The target is a glutathione-dependent protein-disulfide reductase from Betaproteobacteria, or possibly one domain of it: MNFLRRFGLAALASGALACVAHAAPALPYDEAADARVELNRALQQAQSERKQVLVVFGANWCGDCRELAQKMAGGPLAEHVAQRYVVTKVDVARFNKNTDLAQQMGNPIRKGIPAVAVLRADGSLVKATTGGELADARNMGDAQVLKVLEGLAEGQ

The starting design is a minibinder of 67 residues: ETEYEKYKHIFNSSKDMIEWLREEAKEAGDEEKVREYEEDLRLFEEYKKKGKYEEMVNRVFEYLKSQ

Co-folded model of the target and the binder:
Amino acid sequence: MNFLRRFGLAALASGALACVAHAAPALPYDEAADARVELNRALQQAQSERKQVLVVFGANWCGDCRELAQKMAGGPLAEHVAQRYVVTKVDVARFNKNTDLAQQMGNPIRKGIPAVAVLRADGSLVKATTGGELADARNMGDAQVLKVLEGLAEGQ
Amino acid sequence: ETEYEKYKHIFNSSKDMIEWLREEAKEAGDEEKVREYEEDLRLFEEYKKKGKYEEMVNRVFEYLKSQ
Repeated sequence: MNFLRRFGLAALASGALACVAHAAPALPYDEAADARVELNRALQQAQSERKQVLVVFGANWCGDCRELAQKMAGGPLAEHVAQRYVVTKVDVARFNKNTDLAQQMGNPIRKGIPAVAVLRADGSLVKATTGGELADARNMGDAQVLKVLEGLAEGQ
Repeated sequence: ETEYEKYKHIFNSSKDMIEWLREEAKEAGDEEKVREYEEDLRLFEEYKKKGKYEEMVNRVFEYLKSQ
């Protein structure tokens, strides 16, 4: 079902105006994106906004990854995250894509996904989840997720 | 740390991934892959009952290496 929507039945260009509604799936990870380009864009935005970058590793097939993305898209968790971070999501596909990027950030995906790392605006690593702390997101409330994220802040 | 605690999240993620791949194979009409994924899904329950979480995870990752 979800896969049919990825193609969007794009043959409808003549209806132009309606084809756009062809409903690309609202999946949280952009499988076509160049993760390093997106990360560099997030780092530049974090510099200008005086924020850090929250890098979220995951995949669309991952139910906990979809749940975490939903929690971060709305409500009090989303507001808290937006105040502190520029968020960039990195697709790891079948654990065979962007894994070099994850390794550079403390290999947070080692015990499961979703997993996150916090970078300073200059790209240096602050801290990452390495114990699977978010990998059970379907069974976590917003407060539990927030507590994990607060544990990643610079201990200033 | 028990084998369950060490591997539980990767085990569950690997199952999610196989379910997703099965649905892709169904949509592509690739019946041979559908059968392969369904067998793997039956094995997840068997391995869970036996507490063999690492062994099942390793089986999935060997498959992924072959892709």

The site on the target is made mostly of loops. It offers the aromatic rings of W61 and F95, the positive charges of R94, R110, K111 and R138, and stretches of backbone around G112, I113 and G132, while G63, D64 and R66 lie in a helix. Structures and outcomes here are computed rather than measured, with each effect resting on how a structure prediction model scores the interface. Every candidate is made from the current lead and compared with it.

What happens with H9->M/E24->Y, both in helix 1 of the starting design, which the model cannot place reliably on the target? The candidate is inferior by the score. Its own placement is also uncertain, so contacts offer no explanation.

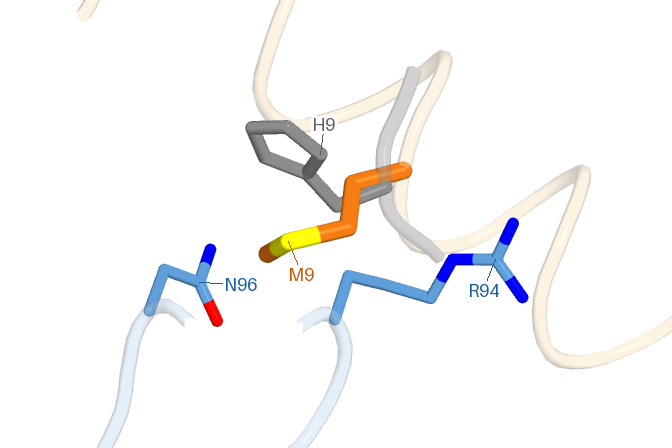
H9->M near target R94 and N96, with the old binder laid onto the new pose, the old side chain gray, the new one orange and target residues blue. Each close-up shows one of several predicted models, with close polar atoms joined by dashes; a bond that most other predictions lack is treated as absent in the text.

How does E24->V/E27->I fare, exchanging two acidic residues of helix 1 for branched hydrophobic ones? Predicted affinity is lower. There is still no dependable pose, and the effects of the two replacements cannot be separated.

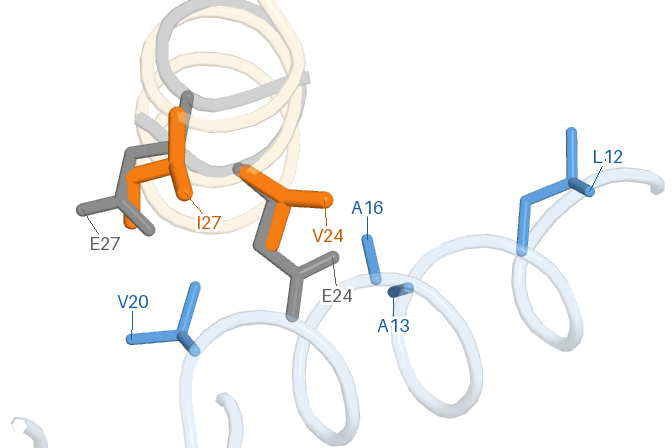
E24->V/E27->I with target L12, A13, A16 and V20, the old binder laid onto the new pose.

What about W20->Y, which puts a smaller aromatic ring in helix 1? This candidate is less likely to bind, by the model. With neither version docked convincingly, the cause stays open.

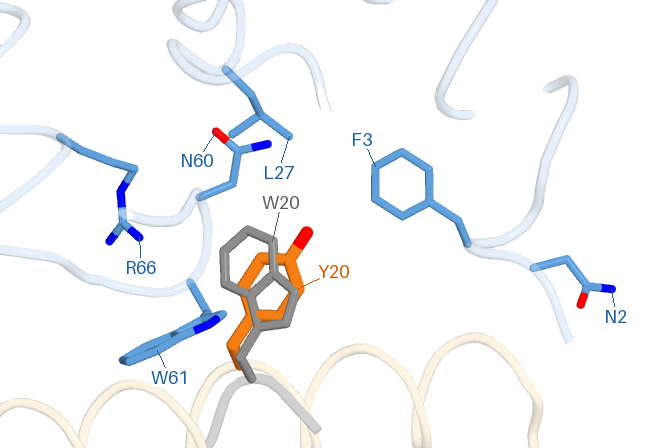
W20->Y among target residues including L27, N60, W61 and R66.

And W20->Q, which gives the same position a polar amide? It too is computed to be unfavorable, with no settled pose. Together, the two results suggest that tryptophan's broad ring is useful here.

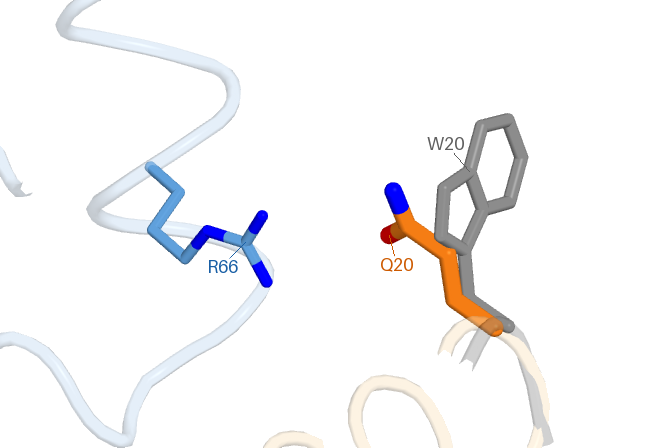
W20->Q beside target R66, the old binder laid onto the new pose.

What follows from M17->G, which removes a side chain from helix 1? Predicted affinity is lower, and the starting design remains the current lead. No trustworthy contacts are available, but glycine tends to destabilize helices and may do so here.

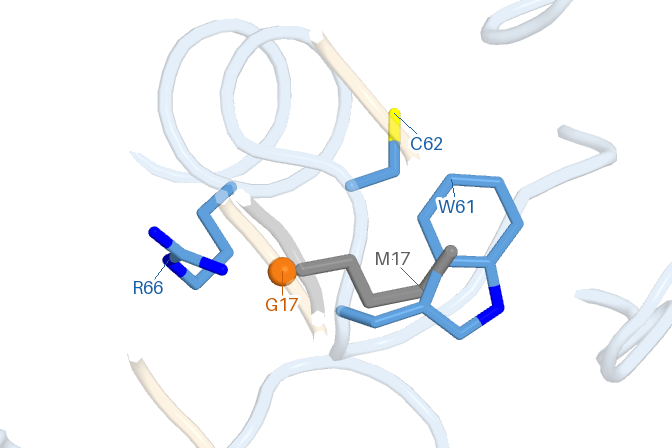
M17->G with target W61, C62 and R66, the old binder laid onto the new pose.

Does I10->L, which moves the branch point of a hydrophobic side chain in helix 1, make a difference? The candidate is superior by the score and becomes the current lead. The model now places the binder with confidence, its L10 resting against target K111 and G112. Leucine generally suits a helix better than isoleucine, and its shape may fit this loop more comfortably.

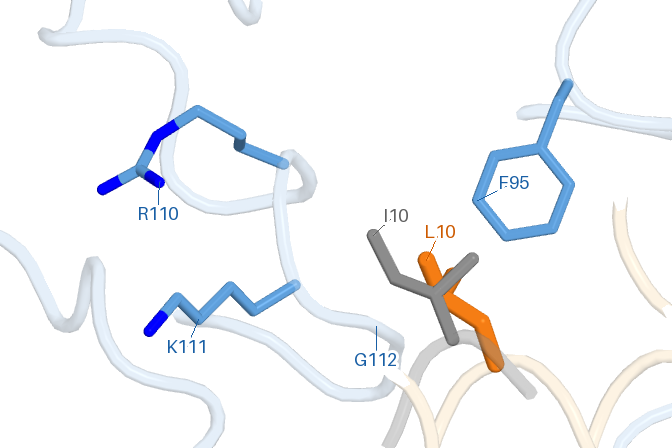
I10->L with target F95, R110, K111 and G112.

What does E1->V do, given that the binder's first residue forms a salt bridge with target K111? Predicted affinity is much lower, and the pose becomes uncertain again. Valine cannot pair with a charge, so the bridge probably helps hold this end of the binder in place.

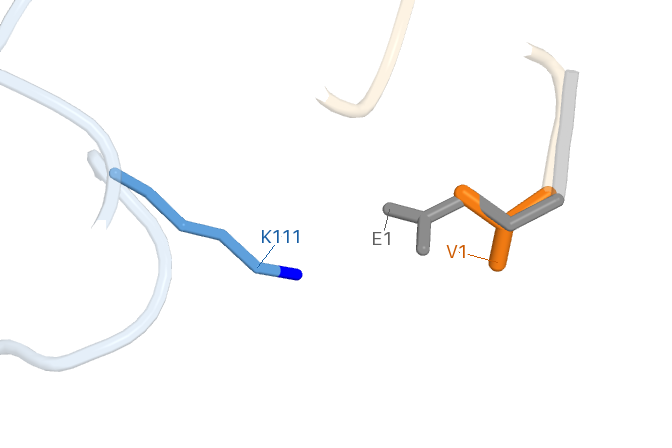
E1->V beside target K111.

How does the model respond to K6->E, a charge reversal at a helix 1 position with no consistent target contact? The replacement is computed to be favorable and joins L10 in the current lead. Binder E6 forms salt bridges with target R110 and K111, although binder H9 loses its contact with target D136. An acid plausibly suits this positive loop better than another positive charge does.

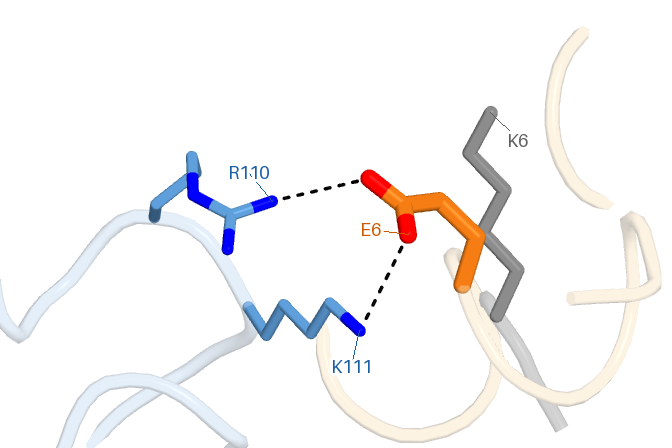
K6->E with target R110 and K111.

What comes of M17->W, where the binder's methionine lies against target W61, R94 and F95? The candidate is far less likely to bind, by the model. The tryptophan still meets W61 and R94 but misses F95, and binder D16 no longer rests on W61. The rigid double ring may be too bulky for this space.

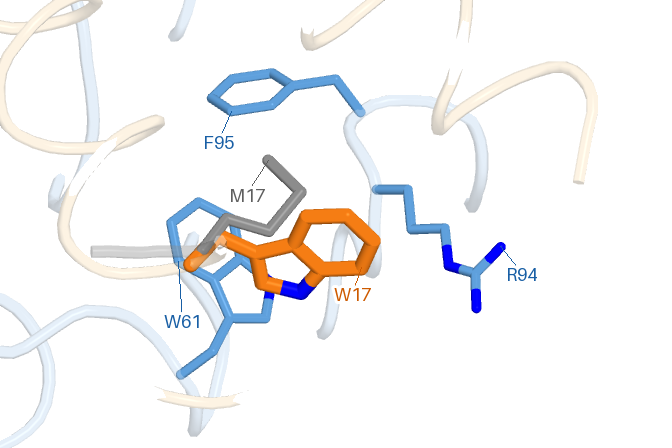
M17->W with target W61, R94 and F95.

Does E27->H matter, at a helix 1 position that only grazes target F3? Predicted affinity is about the same, so the current lead keeps E27. The histidine finds no lasting partner, which fits a position at the margin of the interface.

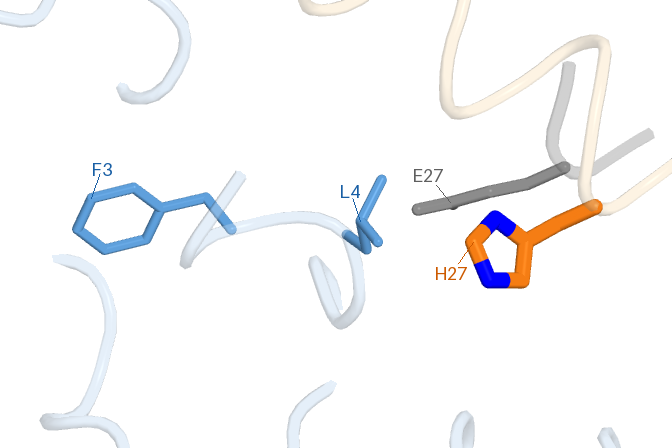
E27->H near target F3 and L4.

What about T2->S/N58->I, in the binder's opening loop and helix 3, where neither residue holds a target contact? The candidate is roughly level by the score and is not carried forward. Neither new side chain engages the target, and although binder H9 regains contact with target D136, no net benefit appears.

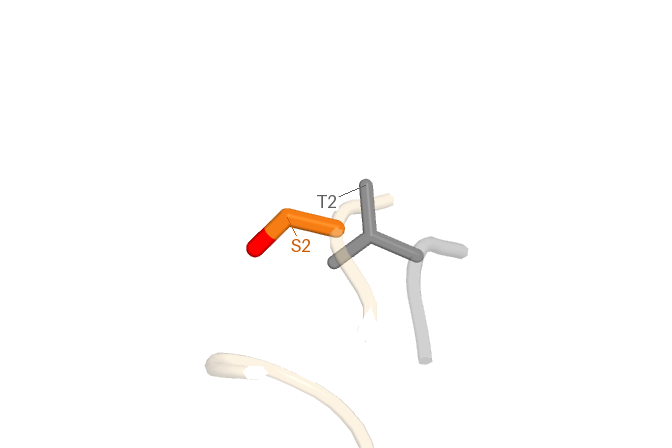
T2->S, with no target residue close enough to be drawn.

How does D16->V/M17->F turn out? Binder D16 touches target W61, hydrogen bonds to the backbone of G63 and pairs with R138, though it sits near the like charge of D64; binder M17 meets target W61, R94 and F95. The pair is computed to be strongly unfavorable, and no reliable pose remains. Valine cannot make aspartate's polar interactions, and phenylalanine may crowd position 17 as tryptophan seemed to. Either or both could be responsible.

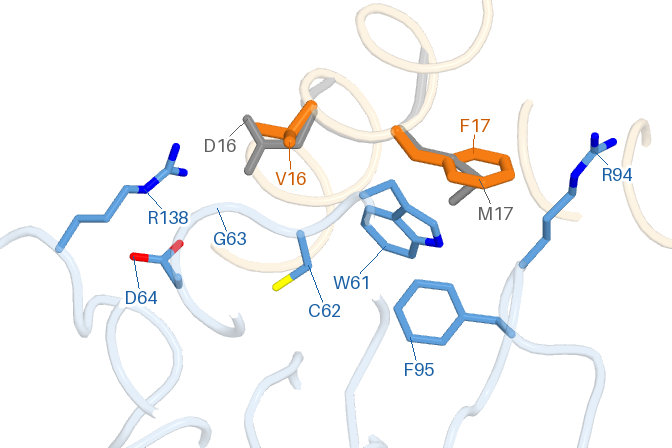
D16->V/M17->F laid onto the earlier design's pose, with target residues including W61, G63, D64, F95 and R138.

What is the effect of Q67->Y, at the binder's C-terminus, where glutamine just brushes target R94? The candidate is far inferior by the score, and the model loses confidence in its placement. So faint an original contact does not explain so large a drop.

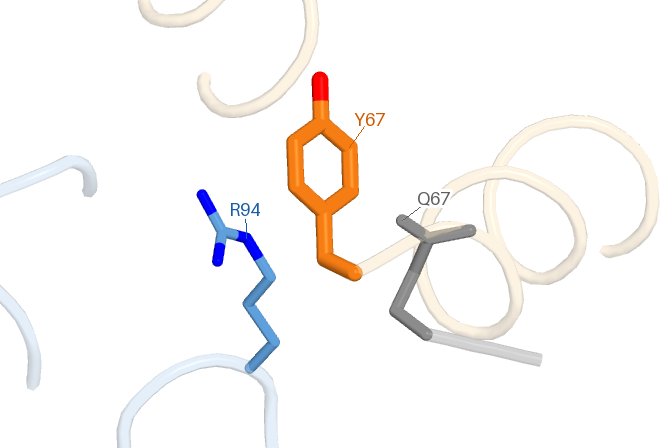
Q67->Y beside target R94.

What if aromatic rings replace two acids in E6->W/E27->Y, where binder E6 bridges to target R110 and K111 and binder E27 skims target F3? Predicted affinity is much lower, and the pose is unresolved. Losing the salt bridges is the likelier cause, since position 27 tolerated histidine, but tyrosine there is not tested alone.

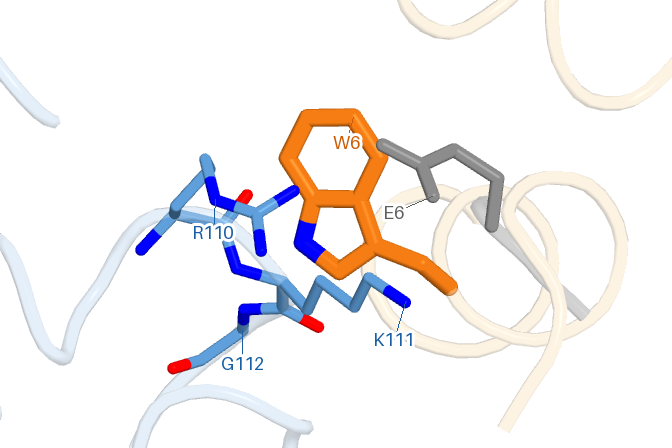
E6->W laid onto the earlier design's pose, with target R110, K111 and G112.

Where does M17->I lead, putting a branched side chain in place of the methionine that touches target W61, R94 and F95? This candidate is more likely to bind, by the model, and becomes the current lead. Binder I17 contacts only W61, but binder H9 gains a hydrogen bond to the backbone of target G132, and binder S13 reaches F95. A compact hydrophobic residue may let the helix settle better, while supplying the packing that glycine cannot.

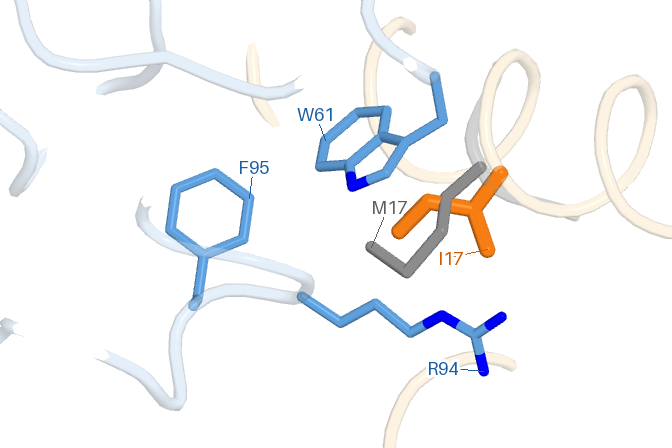
M17->I with target W61, R94 and F95.

What does S13->M bring, lengthening a small helix 1 residue that sits against target W61 and F95? It is computed to be highly unfavorable. Methionine keeps both contacts and adds target G112 and I113, so touching more residues is no guarantee of a better fit. It may crowd the loop, or cover backbone groups without giving them a good hydrogen bond partner.

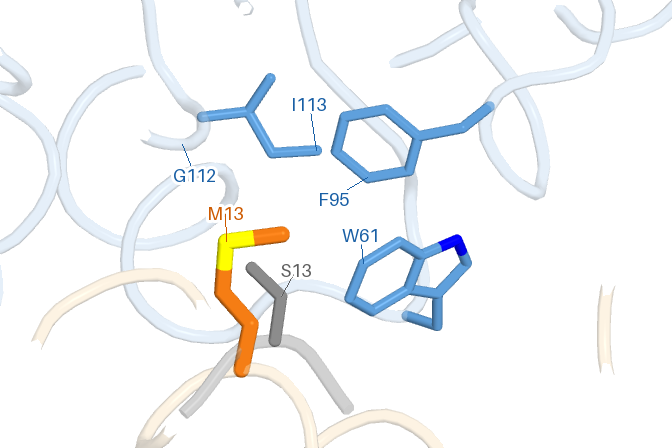
S13->M with target W61, F95, G112 and I113.

And S13->N/D40->L, changing that same serine along with a helix 2 aspartate that has no regular target partner? Predicted affinity is much higher, and both replacements enter the current lead. Binder N13 stays against target W61 and F95 and hydrogen bonds to the backbone of I113, while binder L40 does not engage the target. Binder L21 also takes over from binder L64 against target R94. The new hydrogen bond is an appealing explanation, although neither replacement is tested alone.

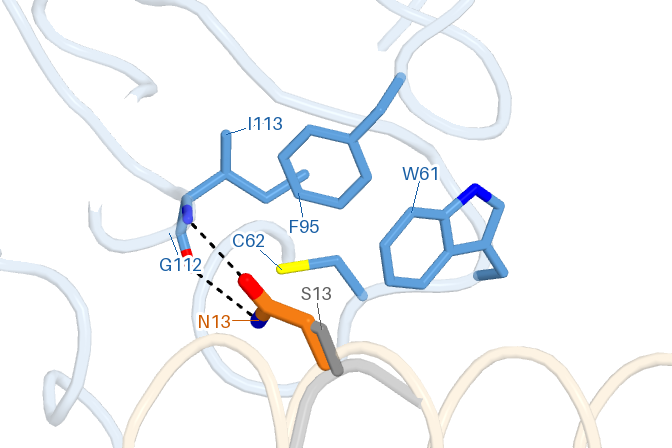
S13->N with target W61, C62, F95, G112 and I113.

What results from H9->D/W20->I? Binder H9 lies against target G132 and A135 and hydrogen bonds to the G132 backbone, while binder W20 covers target L27, N60 and W61. The candidate is much less likely to bind, by the model, and cannot be placed with confidence. Aspartate may be unable to keep the hydrogen bond, and isoleucine offers less surface than tryptophan, but their shares in the loss are unknown.

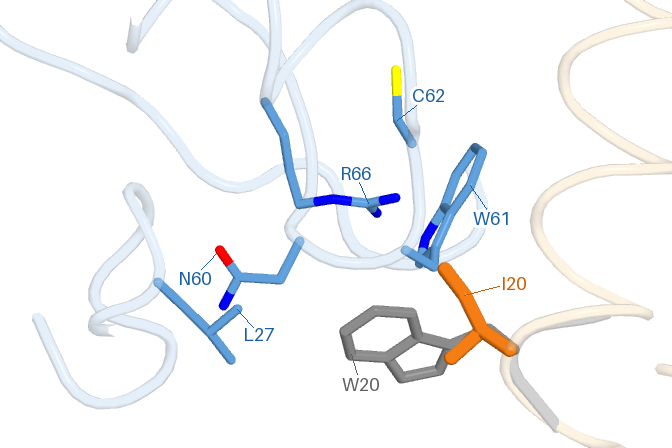
W20->I laid onto the earlier design's pose, with target residues including L27, N60 and W61.

The best design overall carries K6->E/I10->L/S13->N/M17->I/D40->L. It is far superior to the start by the score, and its predicted interface is confident.

Its sequence is: ETEYEEYKHLFNNSKDIIEWLREEAKEAGDEEKVREYEELLRLFEEYKKKGKYEEMVNRVFEYLKSQ

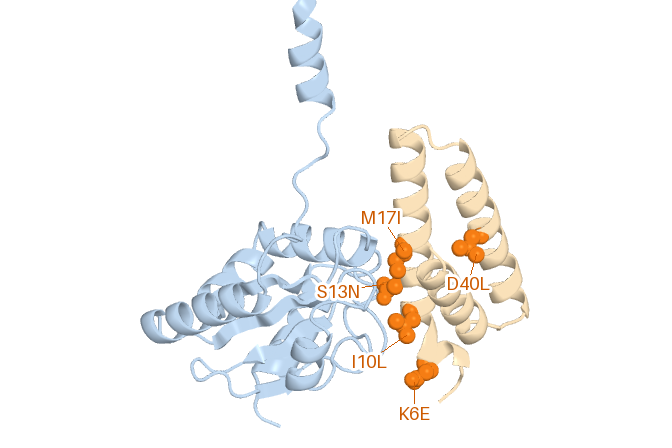
The whole final complex, with the target pale blue, the binder pale orange and side chains that differ from the start as orange spheres.

The predictions favor a binder that lays helix 1 across target W61 and F95, with acidic side chains facing the surrounding positive charges. Binder E1 pairs with target K111, binder E6 with target R110 and K111, and binder D16 with target R138. For packing, they favor leucine at binder position 10, a compact isoleucine at 17 and tryptophan at 20. Binder L21 and F61 add modelled contacts with target R94 and F95 respectively, though neither is varied.

The favored design also has polar side chains that reach the target's backbone: binder H9 to G132, N13 to I113 and D16 to G63. The support for these three choices comes from modelled contacts and paired replacements, so their individual worth is less certain.

The predictions argue against hydrophobic replacements for the bridging acids, glycine or an aromatic ring at binder position 17, methionine at 13, smaller residues at 20 and tyrosine at 67. Binder positions 2, 27 and 58 accept at least some change with little effect. At the center of this site, the model appears to reward a side chain of fitting size and polarity over one that simply touches more of the target.